Mutating a nanobody against an alpha-glucosidase C-terminal domain

The target was an alpha-glucosidase C-terminal domain-containing protein from Actinomycetes: MEPRPRRSHRRHLVRTRNGTRPPPAAGRTRVPAGDDPKCYALRRTSEDGKQTALRVYNFDSGAKNVTVDLTGTGIDTRQTPKDLYDGGKGPAIKGTKYTVSLPAYGFKILEVRAR

The starting binder was a 126-residue nanobody, numbered sequentially along its chain: EVQLVESGGGLVQPGGSLRLSCAASGRTSSIGIMAWFRQAPGQEREFVAGIVIIDSITLYADSVRGRFTNSRDNSKNTLYLQMNSLRAEDTAVYYCAAGPLPRGGSLADGKNYDYWGQGTLVTVSS

This is the structural model for those sequences.
């Protein structure tokens, strides 16, 4: 039987798990990636506000071109992003629509300038 | 150096469940991705499920989506695979793998994983 209190007990369970609270999700905001449920993107800003990452995921078993909408994200729409983990360059951003080619089950994490 | 140890394999009937564990130890701060792969006799190794650690995002092969759940206990550096509704075709040796965030970004590419466990056998049989 499950006579669990639902409202306040949830907060206590989070607080007592492992004796610590999980850190808050710092600066993550979903970025629209069209209607395809296999495409996902988010913007993450560091706690000091000086670093911003655009993170793009392909959940599909086939390769995809993932197009994200940068409108309202605060990301500078004229730049060439840096790939944070290999030091190379991502495709240039030349407006509010930005396309990244990803392999099956692929992802890319790009450092971008914010305005 | 990272060591990965799988556990939880065994014999189970079709429709049953198992939970696999992969404990990571050593210099685990360099790990950016972890995954489960499996290999049945006479078959190539195939991707099952993987996690991008910094976003806690799990991607699943189509053959296991909806039946398997990947999760991670950050405090213990342990990756879990909950396998439900098991079928005969799930019979395989299951391997845990770990690596840095890859250039080119595919969780299914085994070349992106520097460390591999020894494997744990899962047999689904009546």
């Amino acid at each position: 039987m499950e006579p669990r209190p639902r409202r306040s007990h949830r907060r206590h369970l989070v607080r007592t798990r492992n004796g610590t609270r999980p850190p808050p999700a710092a600066g993550r905001t979903r970025v629209p990636a069209g209607d395809d449920p296999k495409c996902y993107a988010l913007r993450r800003t560091s706690e000091d506000g000086k670093q911003t990452a655009l993170r793009v995921y392909n959940f599909d078993s086939g390769a995809k071109n993932v197009t994200v909408d940068l409108t309202g994200t605060g990301i500078d729409t004229r730049q060439t992003p840096k790939d944070l983990y290999d030091g190379g360059k991502g495709p240039a951003i030349k407006g509010t629509k930005y396309t990244v080619s990803l392999p099956a089950y692929g992802f890319k994490i790009l450092e971008v300038r914010a305005r | 150096e990272v060591q990965l140890v799988e556990s939880g394999g065994g014999l189970v009937q079709p429709g049953g469940s198992l939970r696999l564990s992969c404990a990571a130890s050593g210099r685990t701060s360099s790990i950016g991705i972890m995954a489960w792969f499996r290999q049945a006799p006479g078959q190539e190794r195939e991707f099952v499920a993987g996690i991008v650690i910094i976003d806690s995002i799990t991607l699943y092969a189509d053959s296991v989506r909806g039946r398997f759940t990947n999760s991670r206990d950050n405090s213990k550096n342990t990756l879990y695979l909950q396998m439900n509704s098991l079928r005969a075709e799930d019979t395989a040796v299951y391997y845990c793998a770990a690596g840095p965030l890859p250039r080119g970004g595919s969780l299914a590419d085994g070349k992106n994983y520097d460390y591999w466990g020894q494997g744990t056998l899962v047999t689904v049989s009546s």

At the site, the nanobody's CDR2 loop lay against the target's Tyr40, Arg55, Tyr57 and Phe59, while CDR3 ran along the target's Ala104 to Phe107 and reached its Tyr85 and Asp86. Every structure and binding outcome here came from computation rather than experiment. Each round mutated the parent, meaning the best binder so far.

1. For Ile54 to Leu in CDR2, predicted binding was about steady. Leucine, an equally greasy isomer, kept the contact with target Arg55 and added packing and a backbone hydrogen bond to target Arg44. Those extra contacts brought no clear benefit, and the parent stayed.

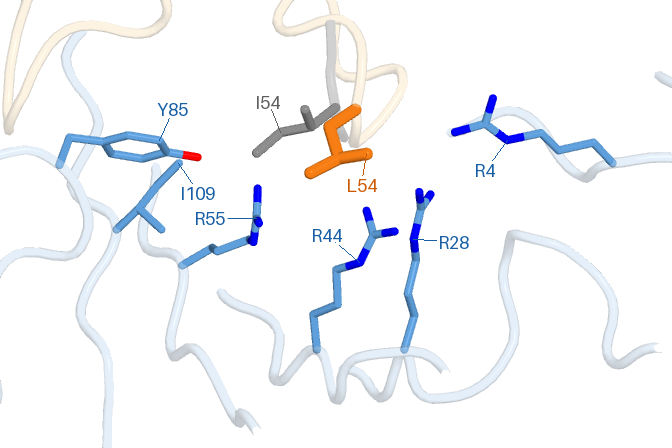
Ile54 to Leu near target Arg44 and Arg55, with the old side chain gray, the new one orange and target residues blue. Dashes in these pictures mark polar contacts in a single prediction; some don't hold up in repeat predictions, and the text doesn't count them.

2. The model's guess was that Val52 to Thr in CDR2 greatly weakened binding. Both side chains rested on target Tyr57 and Phe107, and threonine even hydrogen-bonded to the tyrosine. Burying a hydroxyl between aromatic rings probably cost more than that bond repaid.

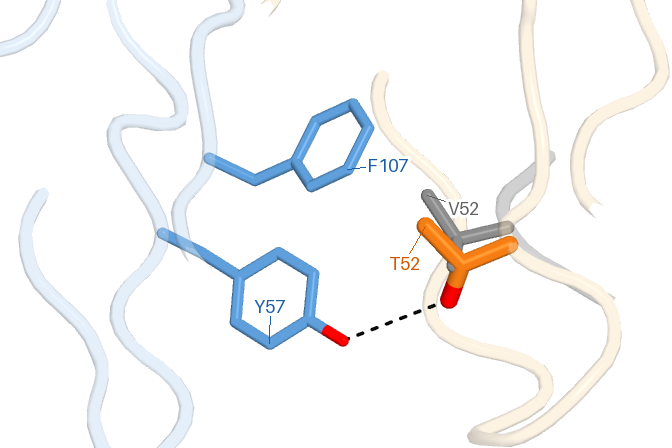
Val52 to Thr beside target Tyr57 and Phe107.

3. With Ser106 to Tyr and Ala108 to Trp in CDR3, the complex was expected to form far less readily. Serine had hydrogen-bonded to the backbone of target Ala104, and alanine had touched target Tyr105. The mutant could not be placed reliably, perhaps because one or both large rings lacked room.

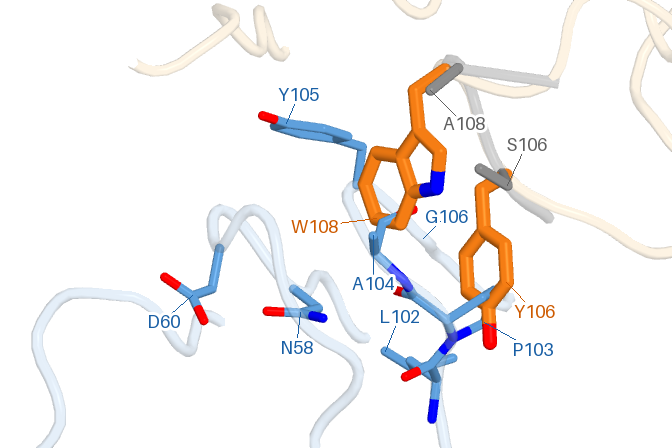
Ser106 to Tyr and Ala108 to Trp, overlaid on the parent's pose near target Ala104 and Tyr105.

4. Ile33 to Trp in CDR1, together with Ser106 to Thr, was predicted to be very detrimental relative to the parent. Tryptophan still met target Phe107, and threonine hydrogen-bonded to the backbone of target Ala104 and Tyr105. However, the binder shifted, gaining bonds to target Arg44 while its Val52 left target Phe107. Added bulk at either position may have been responsible.

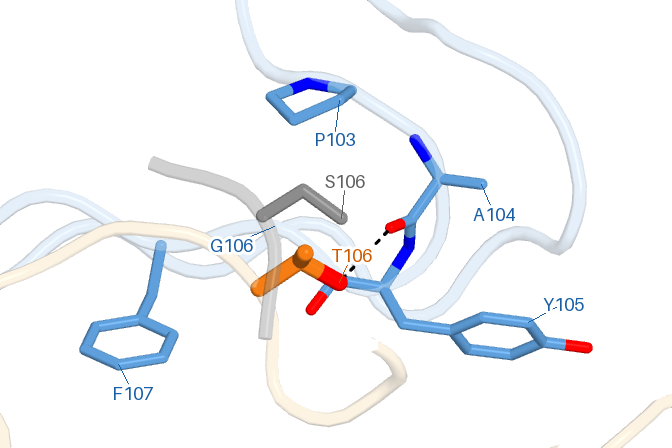
Ser106 to Thr beside target Ala104 and Tyr105.

5. The computed effect of Ile57 to Thr in CDR2 was a large reduction in binding. Isoleucine had nestled against target Tyr40, Tyr57 and Phe59, whereas the mutant had no dependable docking position. A polar group seemed a poor match for this aromatic patch.

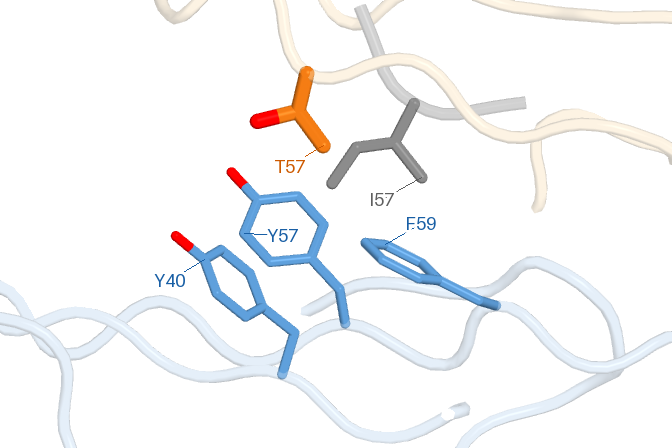
Ile57 to Thr near target Tyr40, Tyr57 and Phe59.

6. When Ser106 to Gln and Leu107 to Val were applied, modelled binding went down sharply. Besides serine's bond to target Ala104, the parent had used Leu107 to cover target Phe107 and pair backbones with target Tyr105. The mutant's placement was uncertain, and either the longer glutamine or the shorter valine could have spoiled the fit.

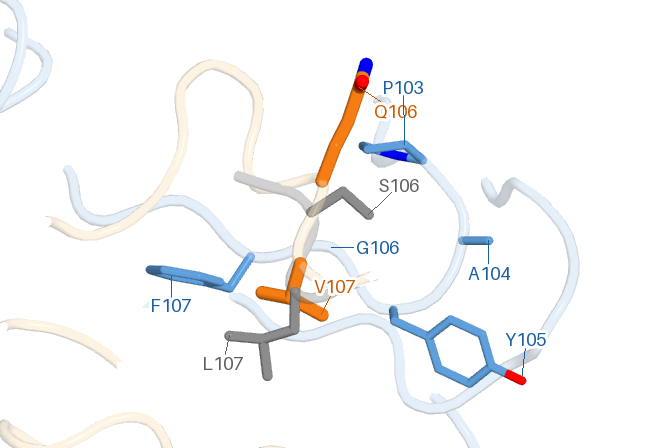
Ser106 to Gln and Leu107 to Val, overlaid on the parent's pose near target Ala104, Tyr105 and Phe107.

7. For Val52 to Ile with Gly104 to Ala in CDR3, predicted binding was lower. Isoleucine retained valine's contacts with target Tyr57 and Phe107. Alanine leaned on target Lys108, where glycine had only grazed target Phe107. Each added a carbon, so crowding was plausible, though the contacts did not establish it.

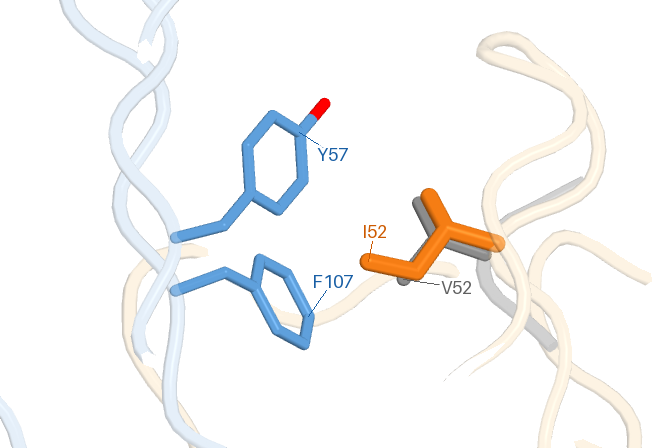
Val52 to Ile between target Tyr57 and Phe107.

8. The prediction was that Arg103 to Ser in CDR3 strengthened binding. Arginine had rested on target Asp86 without forming a salt bridge. Serine touched both target Tyr85 and Asp86, and the binder moved, its Asp55 gaining a salt bridge to target Arg44. The smaller side chain may have let it settle better. This mutant became the parent.

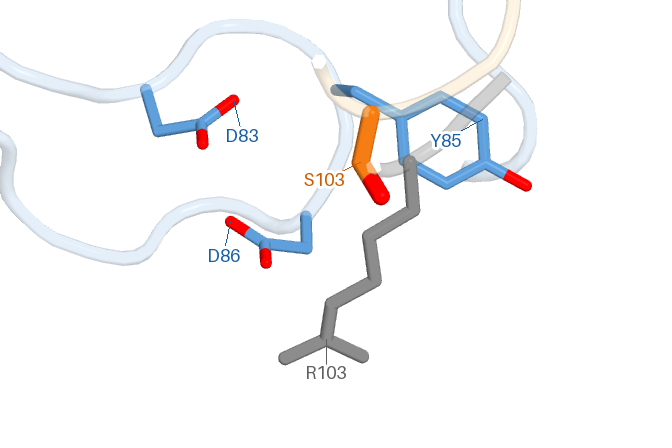
Arg103 to Ser near target Asp83, Tyr85 and Asp86, with the old binder overlaid on the new pose.

9. With Ser106 to Ile, the complex was expected to form much less readily. Isoleucine kept serine's contact with target Pro103 but lost the hydrogen bond to target Ala104, and the binder shifted. Since threonine had kept that bond in another poorly rated mutant, small size might matter alongside the hydroxyl.

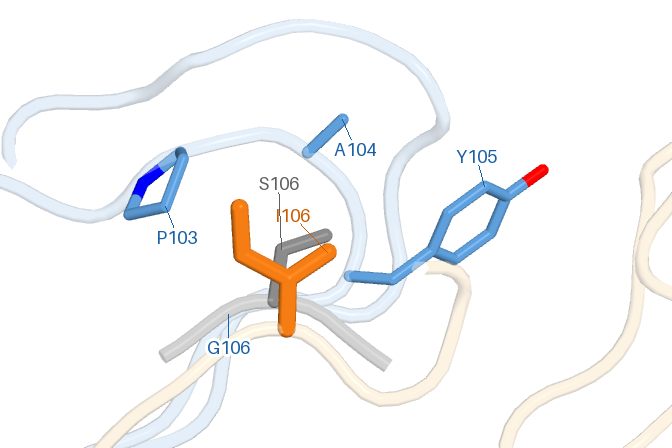
Ser106 to Ile beside target Pro103 and Ala104.

10. Asn112 to Gly in CDR3 was predicted to be roughly neutral for binding. A backbone hydrogen bond to target Arg17 disappeared. As the binder moved, its Asp55 lost target Arg44, and its Ser103 traded target Asp86 for a hydrogen bond to target Asp83. These changes may have balanced out, and the parent was retained.

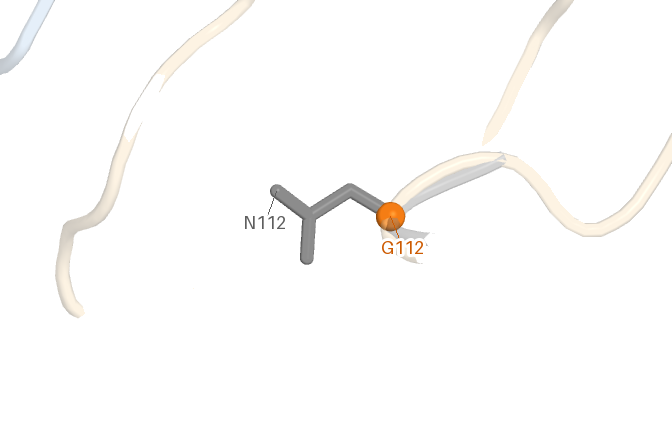
Asn112 to Gly, with the old binder overlaid on the new pose and no target residue close enough to draw.

11. The computed effect of Thr58 to Asn in CDR2 was an improvement in binding. Threonine had made no consistent contact, and asparagine merely brushed target Phe59, while a shift took the binder's Ser103 off target Asp86. The contacts did not explain the gain. The mutation was carried forward.

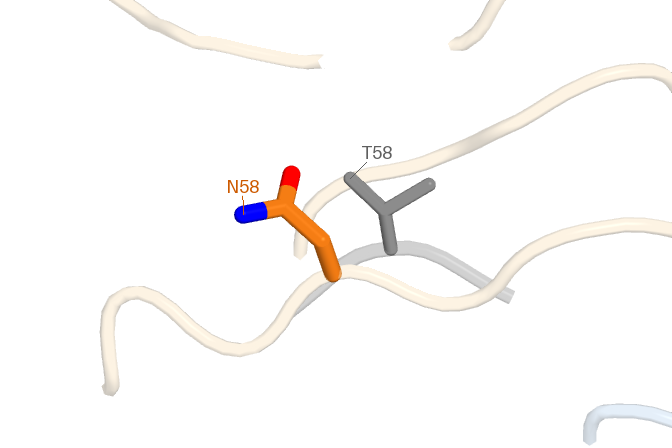
Thr58 to Asn, with no target residue close enough to draw.

12. When Pro100 to Val and Leu101 to Phe were applied in CDR3, modelled binding stayed about flat. Valine lost proline's faint contact with target Thr16. Phenylalanine kept only target Tyr85 from leucine's patch of Tyr85, Phe107 and Ile109. The binder's Ile33 moved onto target Phe107, possibly compensating. The parent stood.

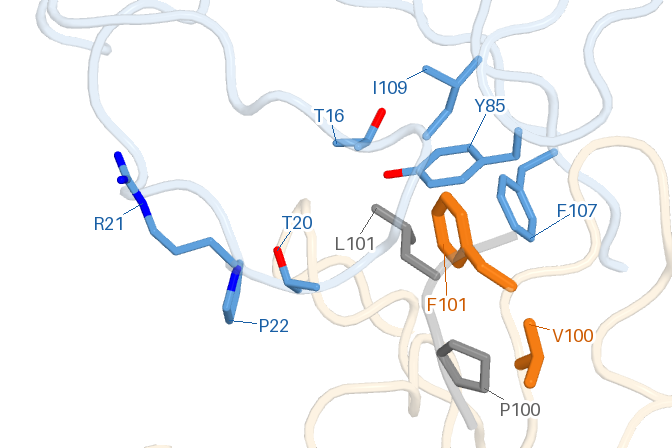
Pro100 to Val and Leu101 to Phe near target Thr16, Tyr85, Phe107 and Ile109.

13. For Asp55 to Asn in CDR2 with Gly104 to Leu, predicted binding was far lower. Aspartate had formed salt bridges to target Arg44 and Arg55 and a hydrogen bond to target Tyr57, while glycine had skimmed target Phe107 and Lys108. No trustworthy arrangement emerged for the mutant. Losing the charge, adding bulk, or both could account for that.

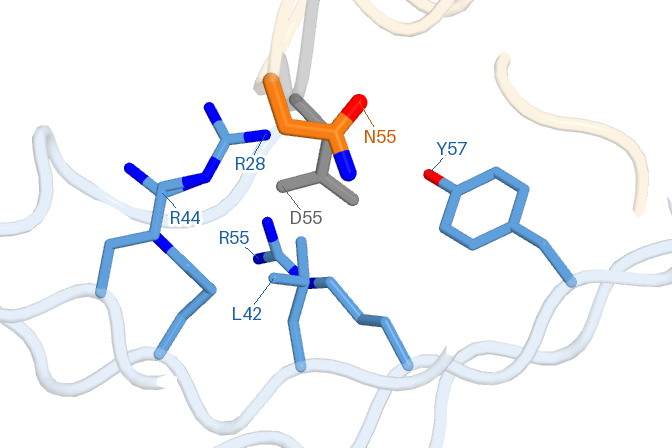
Asp55 to Asn, overlaid on the parent's pose among target Arg28, Arg44, Arg55 and Tyr57.

14. The model's guess was that Ser106 to Ile, now on the parent carrying Asn58, greatly weakened binding. Serine had again touched target Pro103 and bonded to the backbone of target Ala104. This time the mutant could not be docked convincingly, reinforcing the case for a small hydrogen-bonding residue.

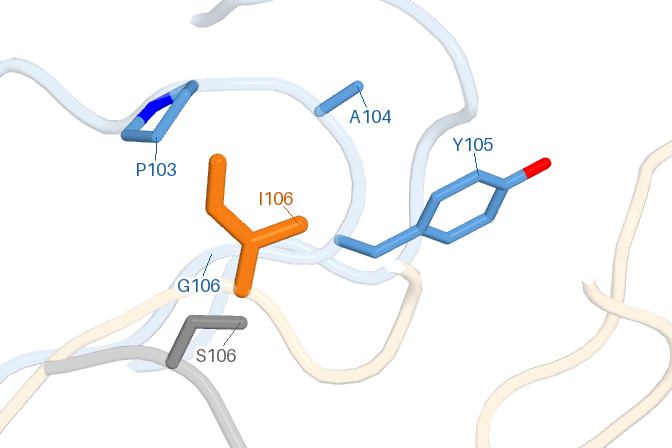
Ser106 to Ile near target Pro103, Ala104 and Tyr105.

15. With Ile54 to Leu and Tyr113 to Gln in CDR3, the complex was expected to form less readily. Leucine kept target Pro22 and Arg55 but lost the backbone bond to target Arg44 as the binder shifted. Glutamine grazed target Arg17, where tyrosine had had no regular partner. Leucine alone had been neutral earlier, but on a different parent, so the cause remained open.

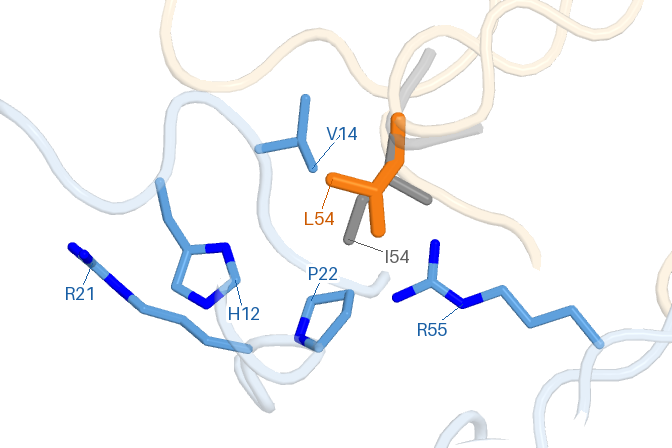
Ile54 to Leu near target Pro22 and Arg55.

16. Ile57 to Val with Leu101 to Ile was predicted to be beneficial relative to the parent. Valine gave up target Tyr40 but held target Tyr57 and Phe59, and isoleucine kept target Tyr85, Phe107 and Ile109. After a shift, the binder's Ile33 met target Phe107, its Leu59 reached target Tyr57, and its Asp62 formed a salt bridge with target Lys38, although its Ile54 left target Arg55. Both mutations were kept, and neither could be credited alone. Valine is shaped like threonine, so polarity probably explained the loss in round 5.

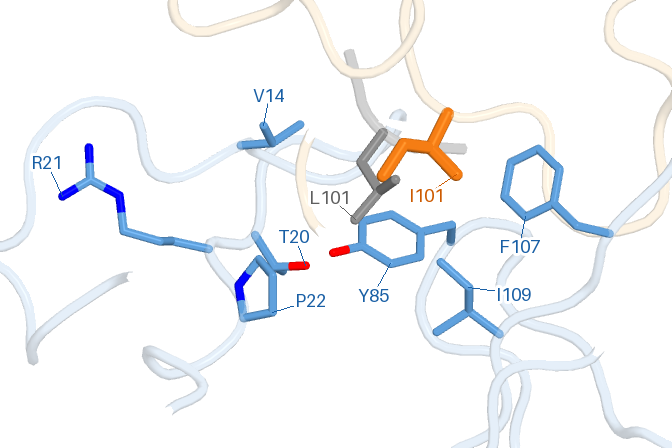
Leu101 to Ile near target Tyr85, Phe107 and Ile109.

The best design carried Ile57 to Val, Thr58 to Asn, Leu101 to Ile and Arg103 to Ser. It had a confidently modelled interface and was predicted to bind far better than the start: EVQLVESGGGLVQPGGSLRLSCAASGRTSSIGIMAWFRQAPGQEREFVAGIVIIDSVNLYADSVRGRFTNSRDNSKNTLYLQMNSLRAEDTAVYYCAAGPIPSGGSLADGKNYDYWGQGTLVTVSS

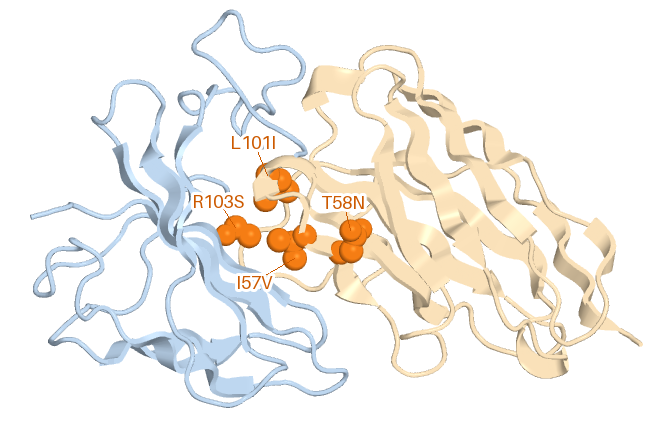
The final complex, with the target pale blue, the binder pale orange and the mutated side chains as orange spheres.

For this target, the predictions favored modest hydrophobic side chains on an aromatic surface. Binder Val52 and Val57 covered target Tyr57, Phe59 and Phe107, supported by binder Ile33, Leu59, Ile101 and Leu107. In CDR3, binder Gly104, Gly105 and Leu107 paired their backbones with target Phe107 and Tyr105, flanked by small hydrogen-bonding serines at binder positions 103 and 106. Binder Asp55 and Asp62 supplied negative charge opposite target Arg44, Arg55 and Lys38, and Asn58 was preferred on the binder for unclear reasons.

The clearest things to avoid in the binder were threonine at 52 or 57, isoleucine at 106 and arginine at 103. Paired mutations also argued, less directly, against other larger residues at 106, added bulk at 33, 52, 104 or 108, shortening Leu107, and removing the charge at 55.